The surface that this binder covered on its target, a bacterial GIY-YIG domain-containing protein, ran from a strand across several helices. It combined exposed backbone, a patch of aromatic and aliphatic side chains, and a rim of positively charged residues. The binder was a helical miniprotein of 90 residues. All structures and effects on binding described here were computed, and none has been tested by experiment.

Target sequence: MIACYILRCADLSYYVGSTRNLEHRLEQHASGMGSAYTAKRLPVELMWFAEFDRIDDAYLLEKRIQGWSRAKREALIAGRFNDLPALSRKKFPRAAG

Starting binder sequence: QSLKDLKKLSSEDRYKIFQEGLENLQKLIKAYKKAKKEKSKSAEEAKKKLEDRAKEYIDEFDEINKDVKNEDLEEYKLIYVLMVKTALQQ

Folding the sequences together gives this model.
């Protein structure tokens, strides 16, 4: 499947990627043949993915998530969609107090 | 300031609209997951309701962003897309 995905590495860091073949790419990562980053941080675990019809859309999402904080990535992984805008929402001024 | 300014939604108004849509989509997702888990013949109707409602919200945000891009609305659209995709992947 064409997908954007998030792996958790052994050092608890996250790797974000996109691929035309998720099953094959996950096998490559698990064998140390996926990327230099994940090869040094095995084992890896698939934490989240989204399937797309087009690789361009999966890639755009990958680039979007790469700009996210760790907290925002974790909210996505956990399916806490209501928390995502709070992590990005502009705050209004408060009265001193 | 002009009548044009009076027609613009504040960021707070856009967030409220998003929150209402989020709650509605969550209800539709729960109904879909229940119907699918029970192998109910209503699961396809629930899927269509979910997909149609999400499209309506996304189209509304696209219309608001037609002339002036609001970055918060682009994120809200993405969240709706991700909610529906993850619900349908099961």
């Amino acid at each position: 499947m064409i997908a954007c995905y998030i792996l958790r590495c052994a050092d608890l860091s996250y790797y974000v990627g996109s691929t035309r073949n998720l099953e094959h790419r996950l096998e490559q990562h698990a064998s140390g043949m996926g990327s230099a980053y994940t090869a040094k941080r095995l084992p890896v675990e698939l934490m989240w993915f989204a399937e797309f019809d087009r690789i361009d859309d999966a890639y755009l999402l990958e680039k979007r998530i790469q700009g996210w904080s760790r907290a925002k990535r974790e909210a996505l992984i956990a399916g806490r969609f209501n928390d995502l805008p709070a992590l990005s929402r502009k705050k209004f001024p408060r009265a001193a107090g | 300031q002009s009548l044009k300014d009076l027609k613009k939604l504040s960021s707070e108004d856009r967030y409220k609209i998003f929150q209402e849509g989020l709650e509605n989509l969550q209800k539709l997702i729960k109904a879909y997951k229940k119907a699918k888990k029970e192998k109910s013949k209503s699961a396809e109707e629930a899927k269509k309701k979910l997909e149609d409602r999400a499209k309506e919200y996304i189209d509304e945000f696209d219309e608001i962003n037609k002339d002036v891009k609001n970055e918060d609305l682009e994120e809200y659209k993405l969240i709706y897309v991700l909610m529906v995709k993850t619900a349908l992947q099961q």

In the starting model, the binder's fourth helix laid L78, I79, L82 and M83 against the target's W48, L61, R64, F81, L84 and P85. Near one end of that stretch, binder E75 met target K72 and S88, and near the other, binder K85 and Q89 reached the target strand around F49 and E51. The binder's second helix added Y15, F18 and L22 over the target's F81, N82 and P85. Each mutant was built on the best design so far, called the reference, and compared with it. Every replacement was in the binder.

The replacement L82R was predicted to loosen the binder's hold greatly. The leucine had rested against the target's W48 and L61, whereas with arginine no reliable bound arrangement emerged. A long, charged side chain probably could not be accommodated among these nonpolar residues, where it would give up water and find little in return.

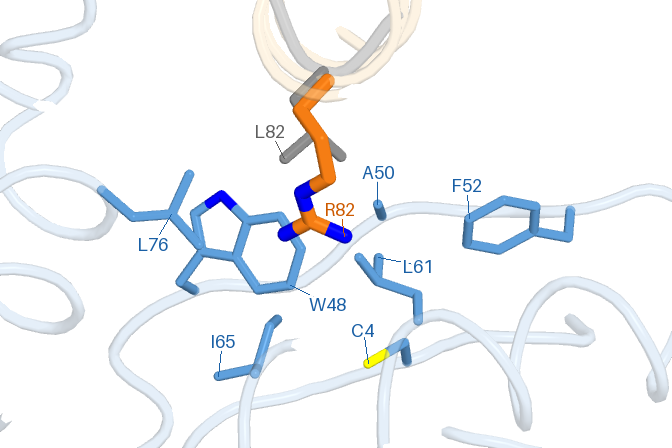
L82R is overlaid on the earlier design's pose near target W48, L61 and L76, with the old side chain gray, the new one orange and target residues blue. Throughout, dashed lines are the polar contacts of just the one model drawn; the text counts only contacts that most of the models share.

With E74Q/Y76F, computed engagement of the target fell below that of the reference. Position 74 only grazed target R64 as either residue. At position 76, the tyrosine had lain against target P85, while the phenylalanine lay against target S88. Leaving the proline ring may have cost useful packing despite new contacts elsewhere, but the two replacements could not be judged separately.

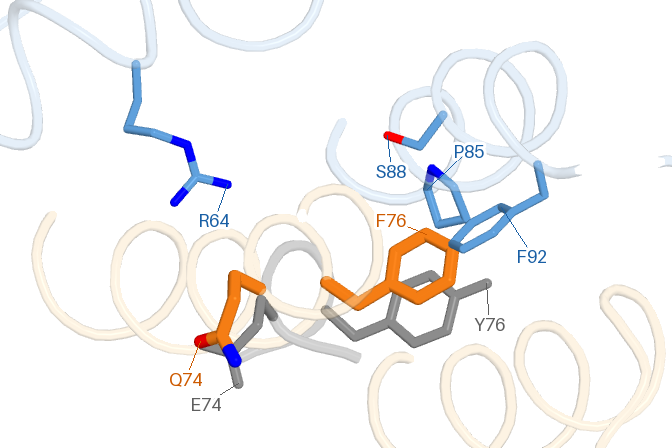
E74Q/Y76F is shown with target R64, P85, S88 and F92.

E75S weakened the modeled complex. The glutamate had formed a salt bridge with target K72 and a hydrogen bond to target S88, and the serine merely brushed target R64. It was presumably too short to reach the old partners, and it had no charge to offer the lysine.

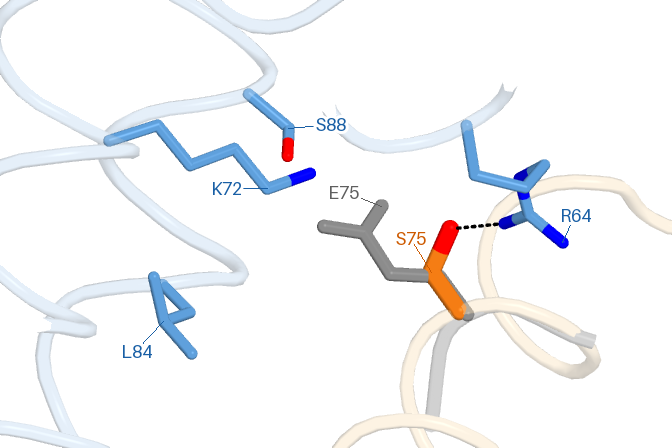
E75S is shown with target R64, K72, L84 and S88.

Relative to the reference, Y15E/Q89S was predicted to bind better. Binder position 15 traded packing on target P85 for a salt bridge with target R89, placing an acid at the positive rim. Binder S89 kept the glutamine's hydrogen bond to the backbone of target E51, gave up the one to F49, and fitted against target F49 and A50. Elsewhere, binder Q19 engaged target N82, and binder L82 reached target W68. The gain belonged to the pair, and this mutant became the reference.

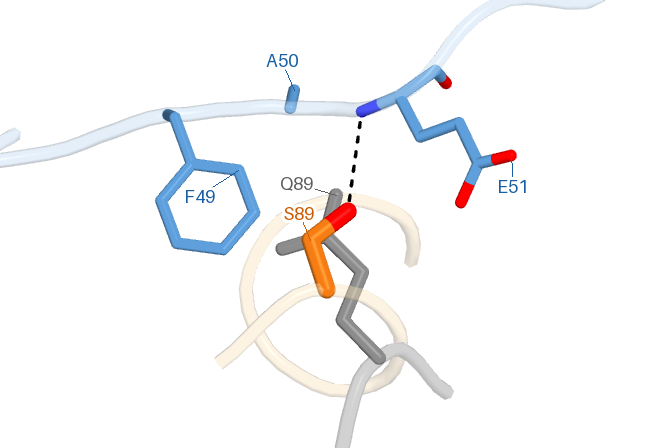
Q89S is shown beside target F49, A50 and E51.

The L22K/E75D mutant had a far looser predicted grip. Binder L22 had covered target F81 and N82, but the lysine only hydrogen-bonded to N82. The aspartate at position 75 left target K72 and S88 for a salt bridge with target R64. The binder shifted, separating its Q19 from target N82 and its I79 from target F81. The new polar contacts apparently did not make up for the lost seating.

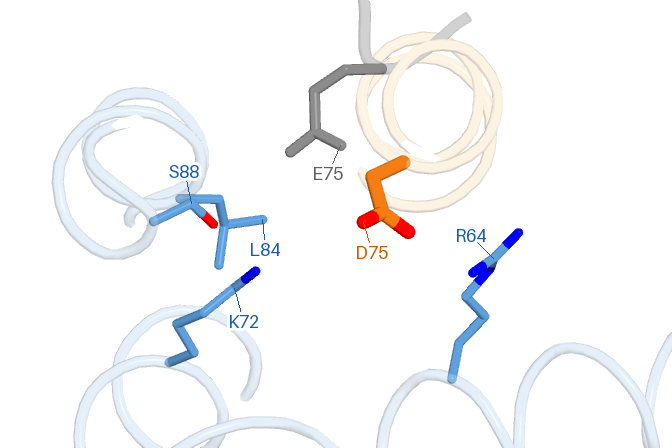
E75D is shown with target R64, K72, L84 and S88.

Under E75I/Y76E, predicted affinity dropped sharply. The isoleucine touched target S88 but could neither hydrogen-bond to it nor pair with target K72. The new glutamate at position 76 bridged to target R89 in place of the tyrosine's packing on P85, and binder Q19 lost target N82. An acid one position along thus seemed a poor substitute, although either replacement could have caused the drop.

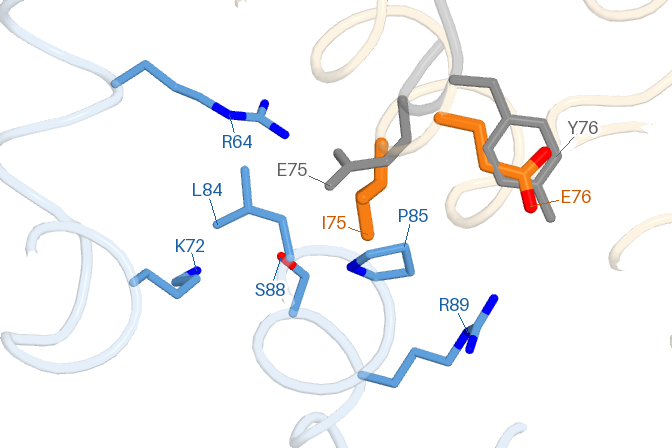
E75I/Y76E is shown with target K72, P85, S88 and R89 among the surrounding residues.

I79V/L82A loosened the binder's modeled hold. The valine kept target F81 and L84 but no longer reached P85. Binder L82 had been nestled among target L61, W68 and L76, whereas the alanine made only glancing contact with target L76 and F81. Both replacements removed carbon from the middle of the interface, probably leaving it underfilled.

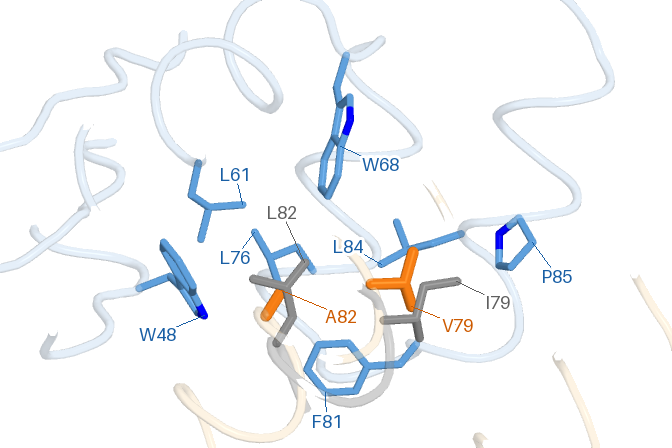
I79V/L82A is shown among target W48, L61, W68, L76, F81, L84 and P85.

E75D on its own greatly reduced predicted engagement. The aspartate again paired with target R64 instead of K72 and S88, and the binder moved, pulling its Q19 from target N82 and its L22 from target F81. This replacement was therefore enough for a large loss without L22K. The charge was unchanged, so the glutamate's extra methylene likely mattered by letting it reach its partners from the original pose.

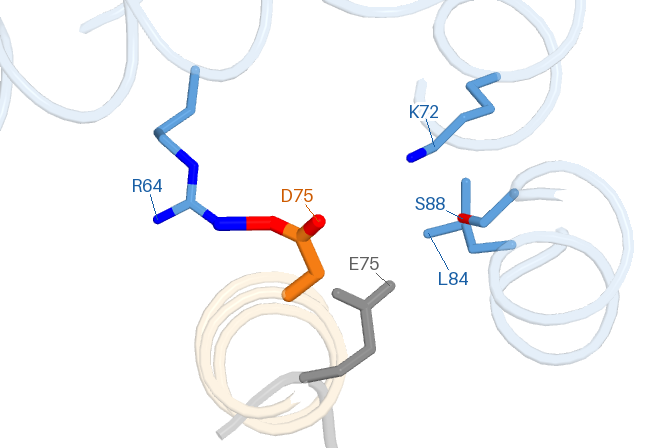
E75D, as a single replacement, is shown with target R64, K72, L84 and S88.

Owing to T86F/S89T, the computed complex became much weaker. Binder T86 had hydrogen-bonded to target W48 and rested on F81, and the phenylalanine touched both but could not keep the bond. The threonine at position 89 made no lasting contact, and binder Q90 also let go of target F49. Added bulk at either site may have lifted the end of the helix off the strand.

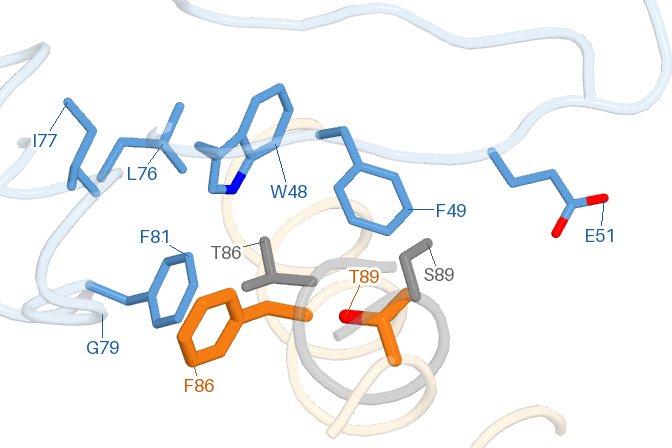
T86F/S89T is shown with target W48, F49, E51 and F81 among the nearby residues.

Compared with the reference, E15Q was expected to bind worse. The glutamine lost the salt bridge to target R89 and lay against target F92. The binder shifted so that its S11 and R14 met the target's tail, while its F18 and Q19 left target P85 and N82. Since glutamine is about the size of glutamate, the charge probably helped keep the second helix in place.

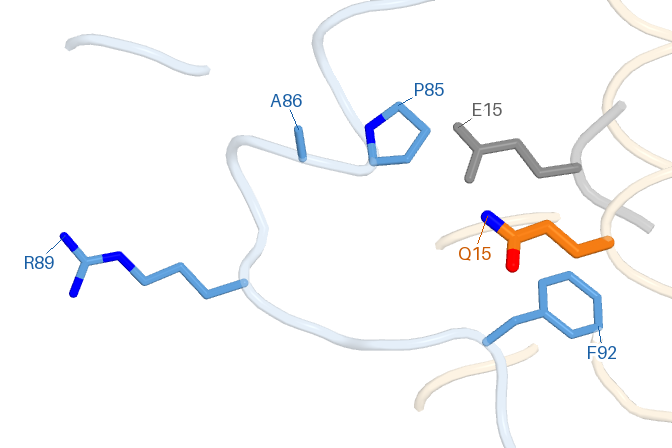
E15Q is shown with target P85, A86, R89 and F92.

The modeled grip of E15F/L82I was looser than that of the reference. The phenylalanine restored packing on target P85 but gave up the salt bridge to target R89. The isoleucine kept target L61 and W68 while missing L76, and binder K85 lost its bond to the backbone of target E51. Both the missing charge and the altered shape at binder position 82 could have contributed.

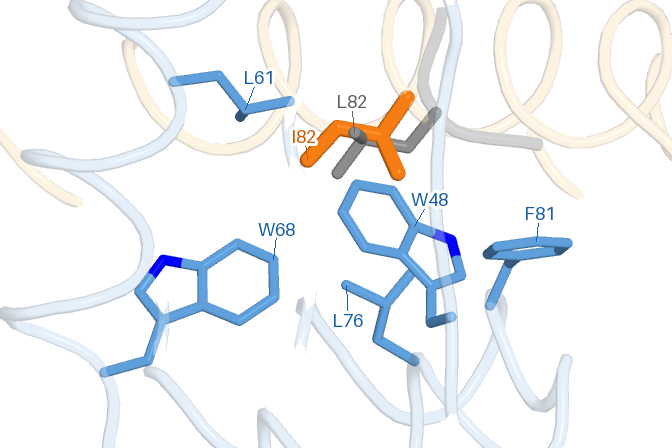
L82I is shown among target W48, L61, W68, L76 and F81.

With L78Q, predicted affinity fell steeply. Both leucine and glutamine lay against target R64, so the local contacts explained little. The whole binder, however, shifted toward the target's tail, breaking the links from binder E15 to target R89 and from binder Q19 to target N82. The leucine may have helped seat the helix against the nonpolar stem of R64.

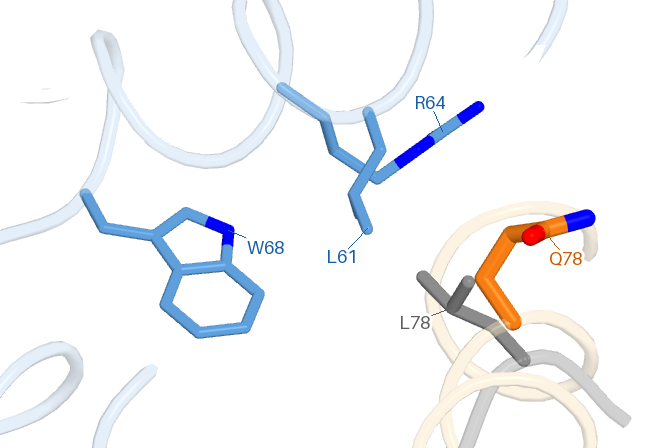
L78Q is shown with target L61, R64 and W68.

S89P left the binder with a much looser predicted hold. The serine's contacts with target F49, A50 and E51 disappeared, as did those of binder Q90 with F49. Proline has neither a hydroxyl nor a backbone amide hydrogen, and it probably distorted the end of the helix where it met the strand.

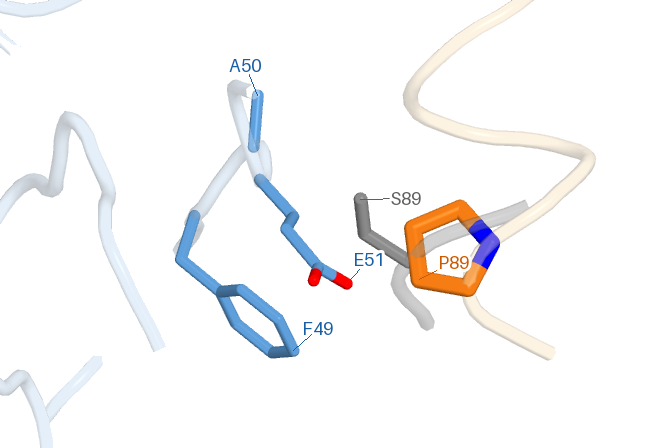
S89P is shown beside target F49, A50 and E51.

L78I reduced computed engagement of the target. The isoleucine kept target R64 and added L61, yet the binder shifted much as it had with L78Q, and its E15 and Q19 again lost their partners. Nonpolar character alone was apparently not enough here. The loss was milder than with glutamine, but leucine's shape seemed to matter too.

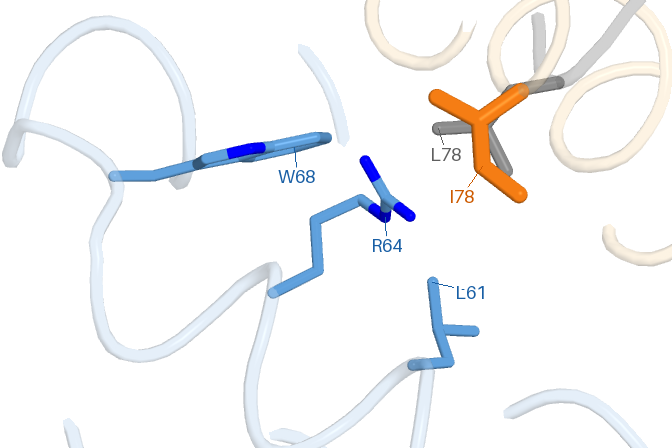
L78I is shown with target L61, R64 and W68.

M83I strengthened the modeled complex. Like the methionine, the isoleucine rested on target F81, and the new contacts appeared on the second helix, where binder Q19 and Q26 hydrogen-bonded to target N82. A shorter, less flexible side chain may have let that helix settle more favorably. This mutant became the reference, carrying Y15E/Q89S with it.

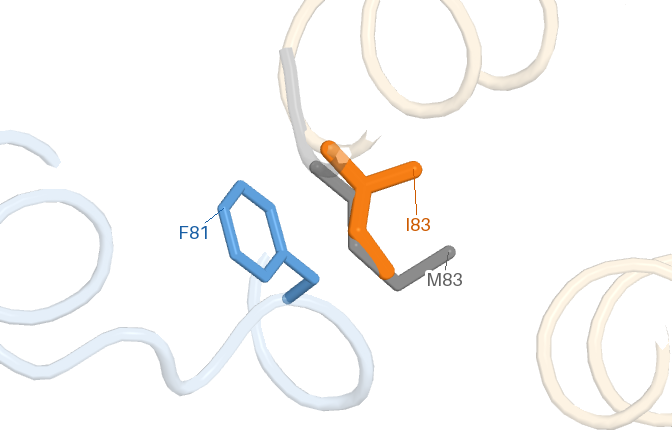
M83I is shown against target F81.

Relative to the new reference, K7P/L28M was predicted to bind about equally well. Neither position, in the binder's first and second helices respectively, made lasting contact with the target before or after. The interface seemed indifferent to the pair, and the reference was kept.

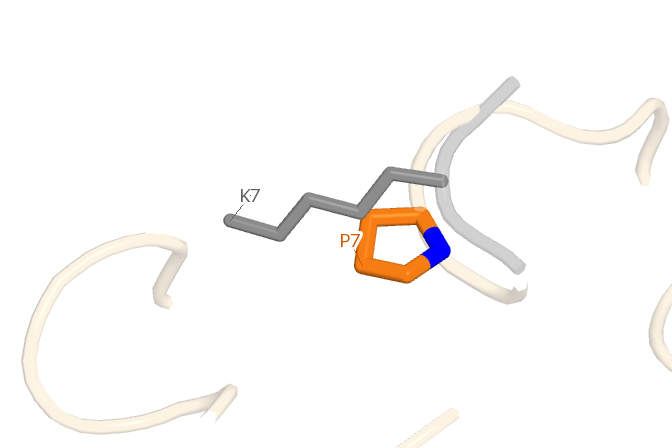
K7P is shown with no target residue near enough to draw.

The L22M mutant had a looser predicted grip. The leucine had spanned target F81 and N82, whereas the methionine touched only F81. Leucine's forked end probably covered this spot better than a slender, flexible chain. A nearly opposite exchange had helped at binder position 83, also against F81.

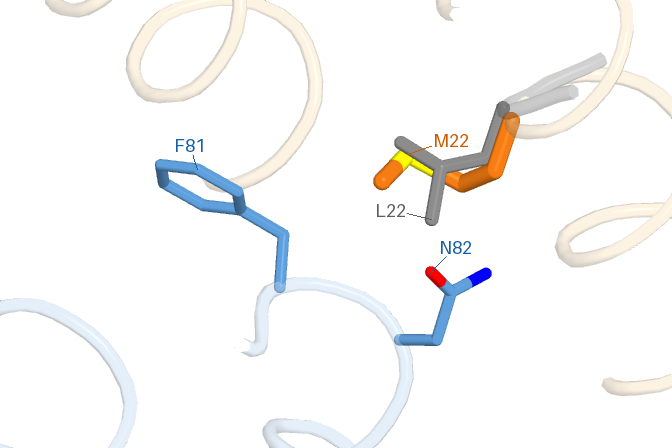
L22M is shown with target F81 and N82.

Under N70S, predicted affinity stayed about where it was. This position lay in a binder loop, and neither residue held any steady contact with the target, so an exchange of small polar side chains plausibly made little difference. It was not carried forward.

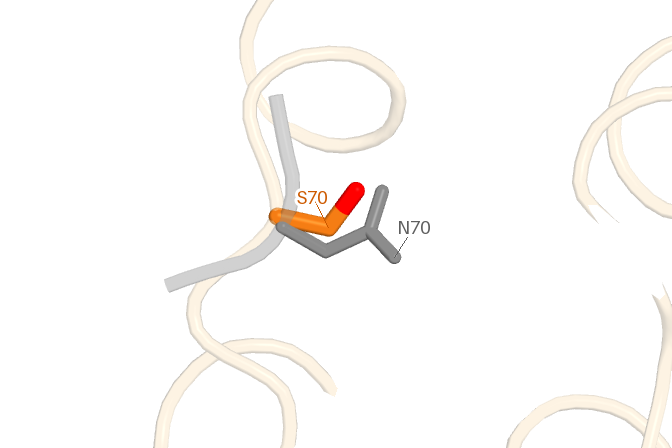
N70S is shown with no target residue within drawing range.

S89K loosened the computed hold on the target. The lysine packed on target F49 and hydrogen-bonded to its backbone, but it lacked the serine's contacts with A50 and E51. Further along, binder T86 lost its bond to target W48, and binder L82 left target W68. The longer side chain may have nudged the helix out of its close fit.

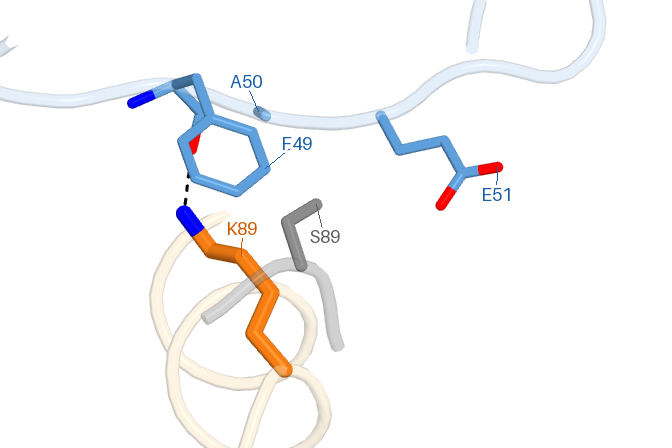
S89K is shown beside target F49, A50 and E51.

The best design overall was therefore Y15E/M83I/Q89S. It was predicted to bind better than the starting binder, and its interface was modeled with confidence.

Final binder sequence: QSLKDLKKLSSEDREKIFQEGLENLQKLIKAYKKAKKEKSKSAEEAKKKLEDRAKEYIDEFDEINKDVKNEDLEEYKLIYVLIVKTALSQ

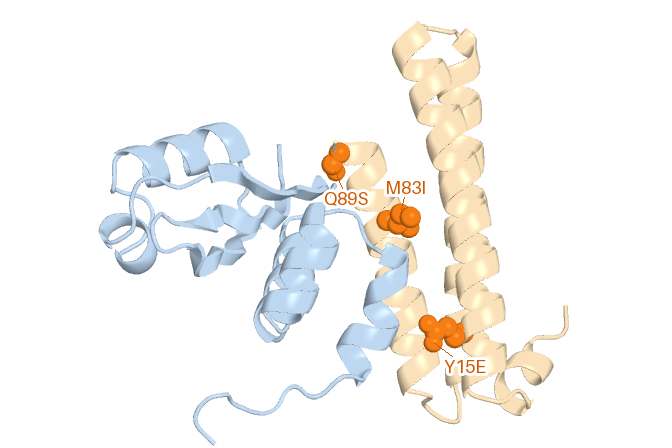
The whole final complex is shown with the target pale blue, the binder pale orange and the side chains that differ from the start as orange spheres.

Taken together, the predictions favored a well-filled nonpolar center. Binder L82 sat among target W48, L61, W68 and L76, while binder I79, I83 and L22 gathered around target F81. Isoleucine was preferred to methionine at binder position 83, and leucine to methionine at 22. Leucine was also the best residue tried at 78, despite its sparse contacts. Binder F18 and Y76 covered target P85, though neither was varied alone.

Around that center, the models favored glutamate at binder position 75 for target K72 and S88, and at 15 for target R89. Binder Q19 and Q26 supplied hydrogen bonds to target N82, and binder T86 one to target W48. Serine at binder position 89 suited the strand and left binder Q90 in contact with target F49. The predictions argued against putting a charge into the center or shrinking its side chains, against shortening or neutralizing the glutamates, and against proline or lysine at binder position 89. They also disfavored new contacts that came at the price of shifting the binder off its seat.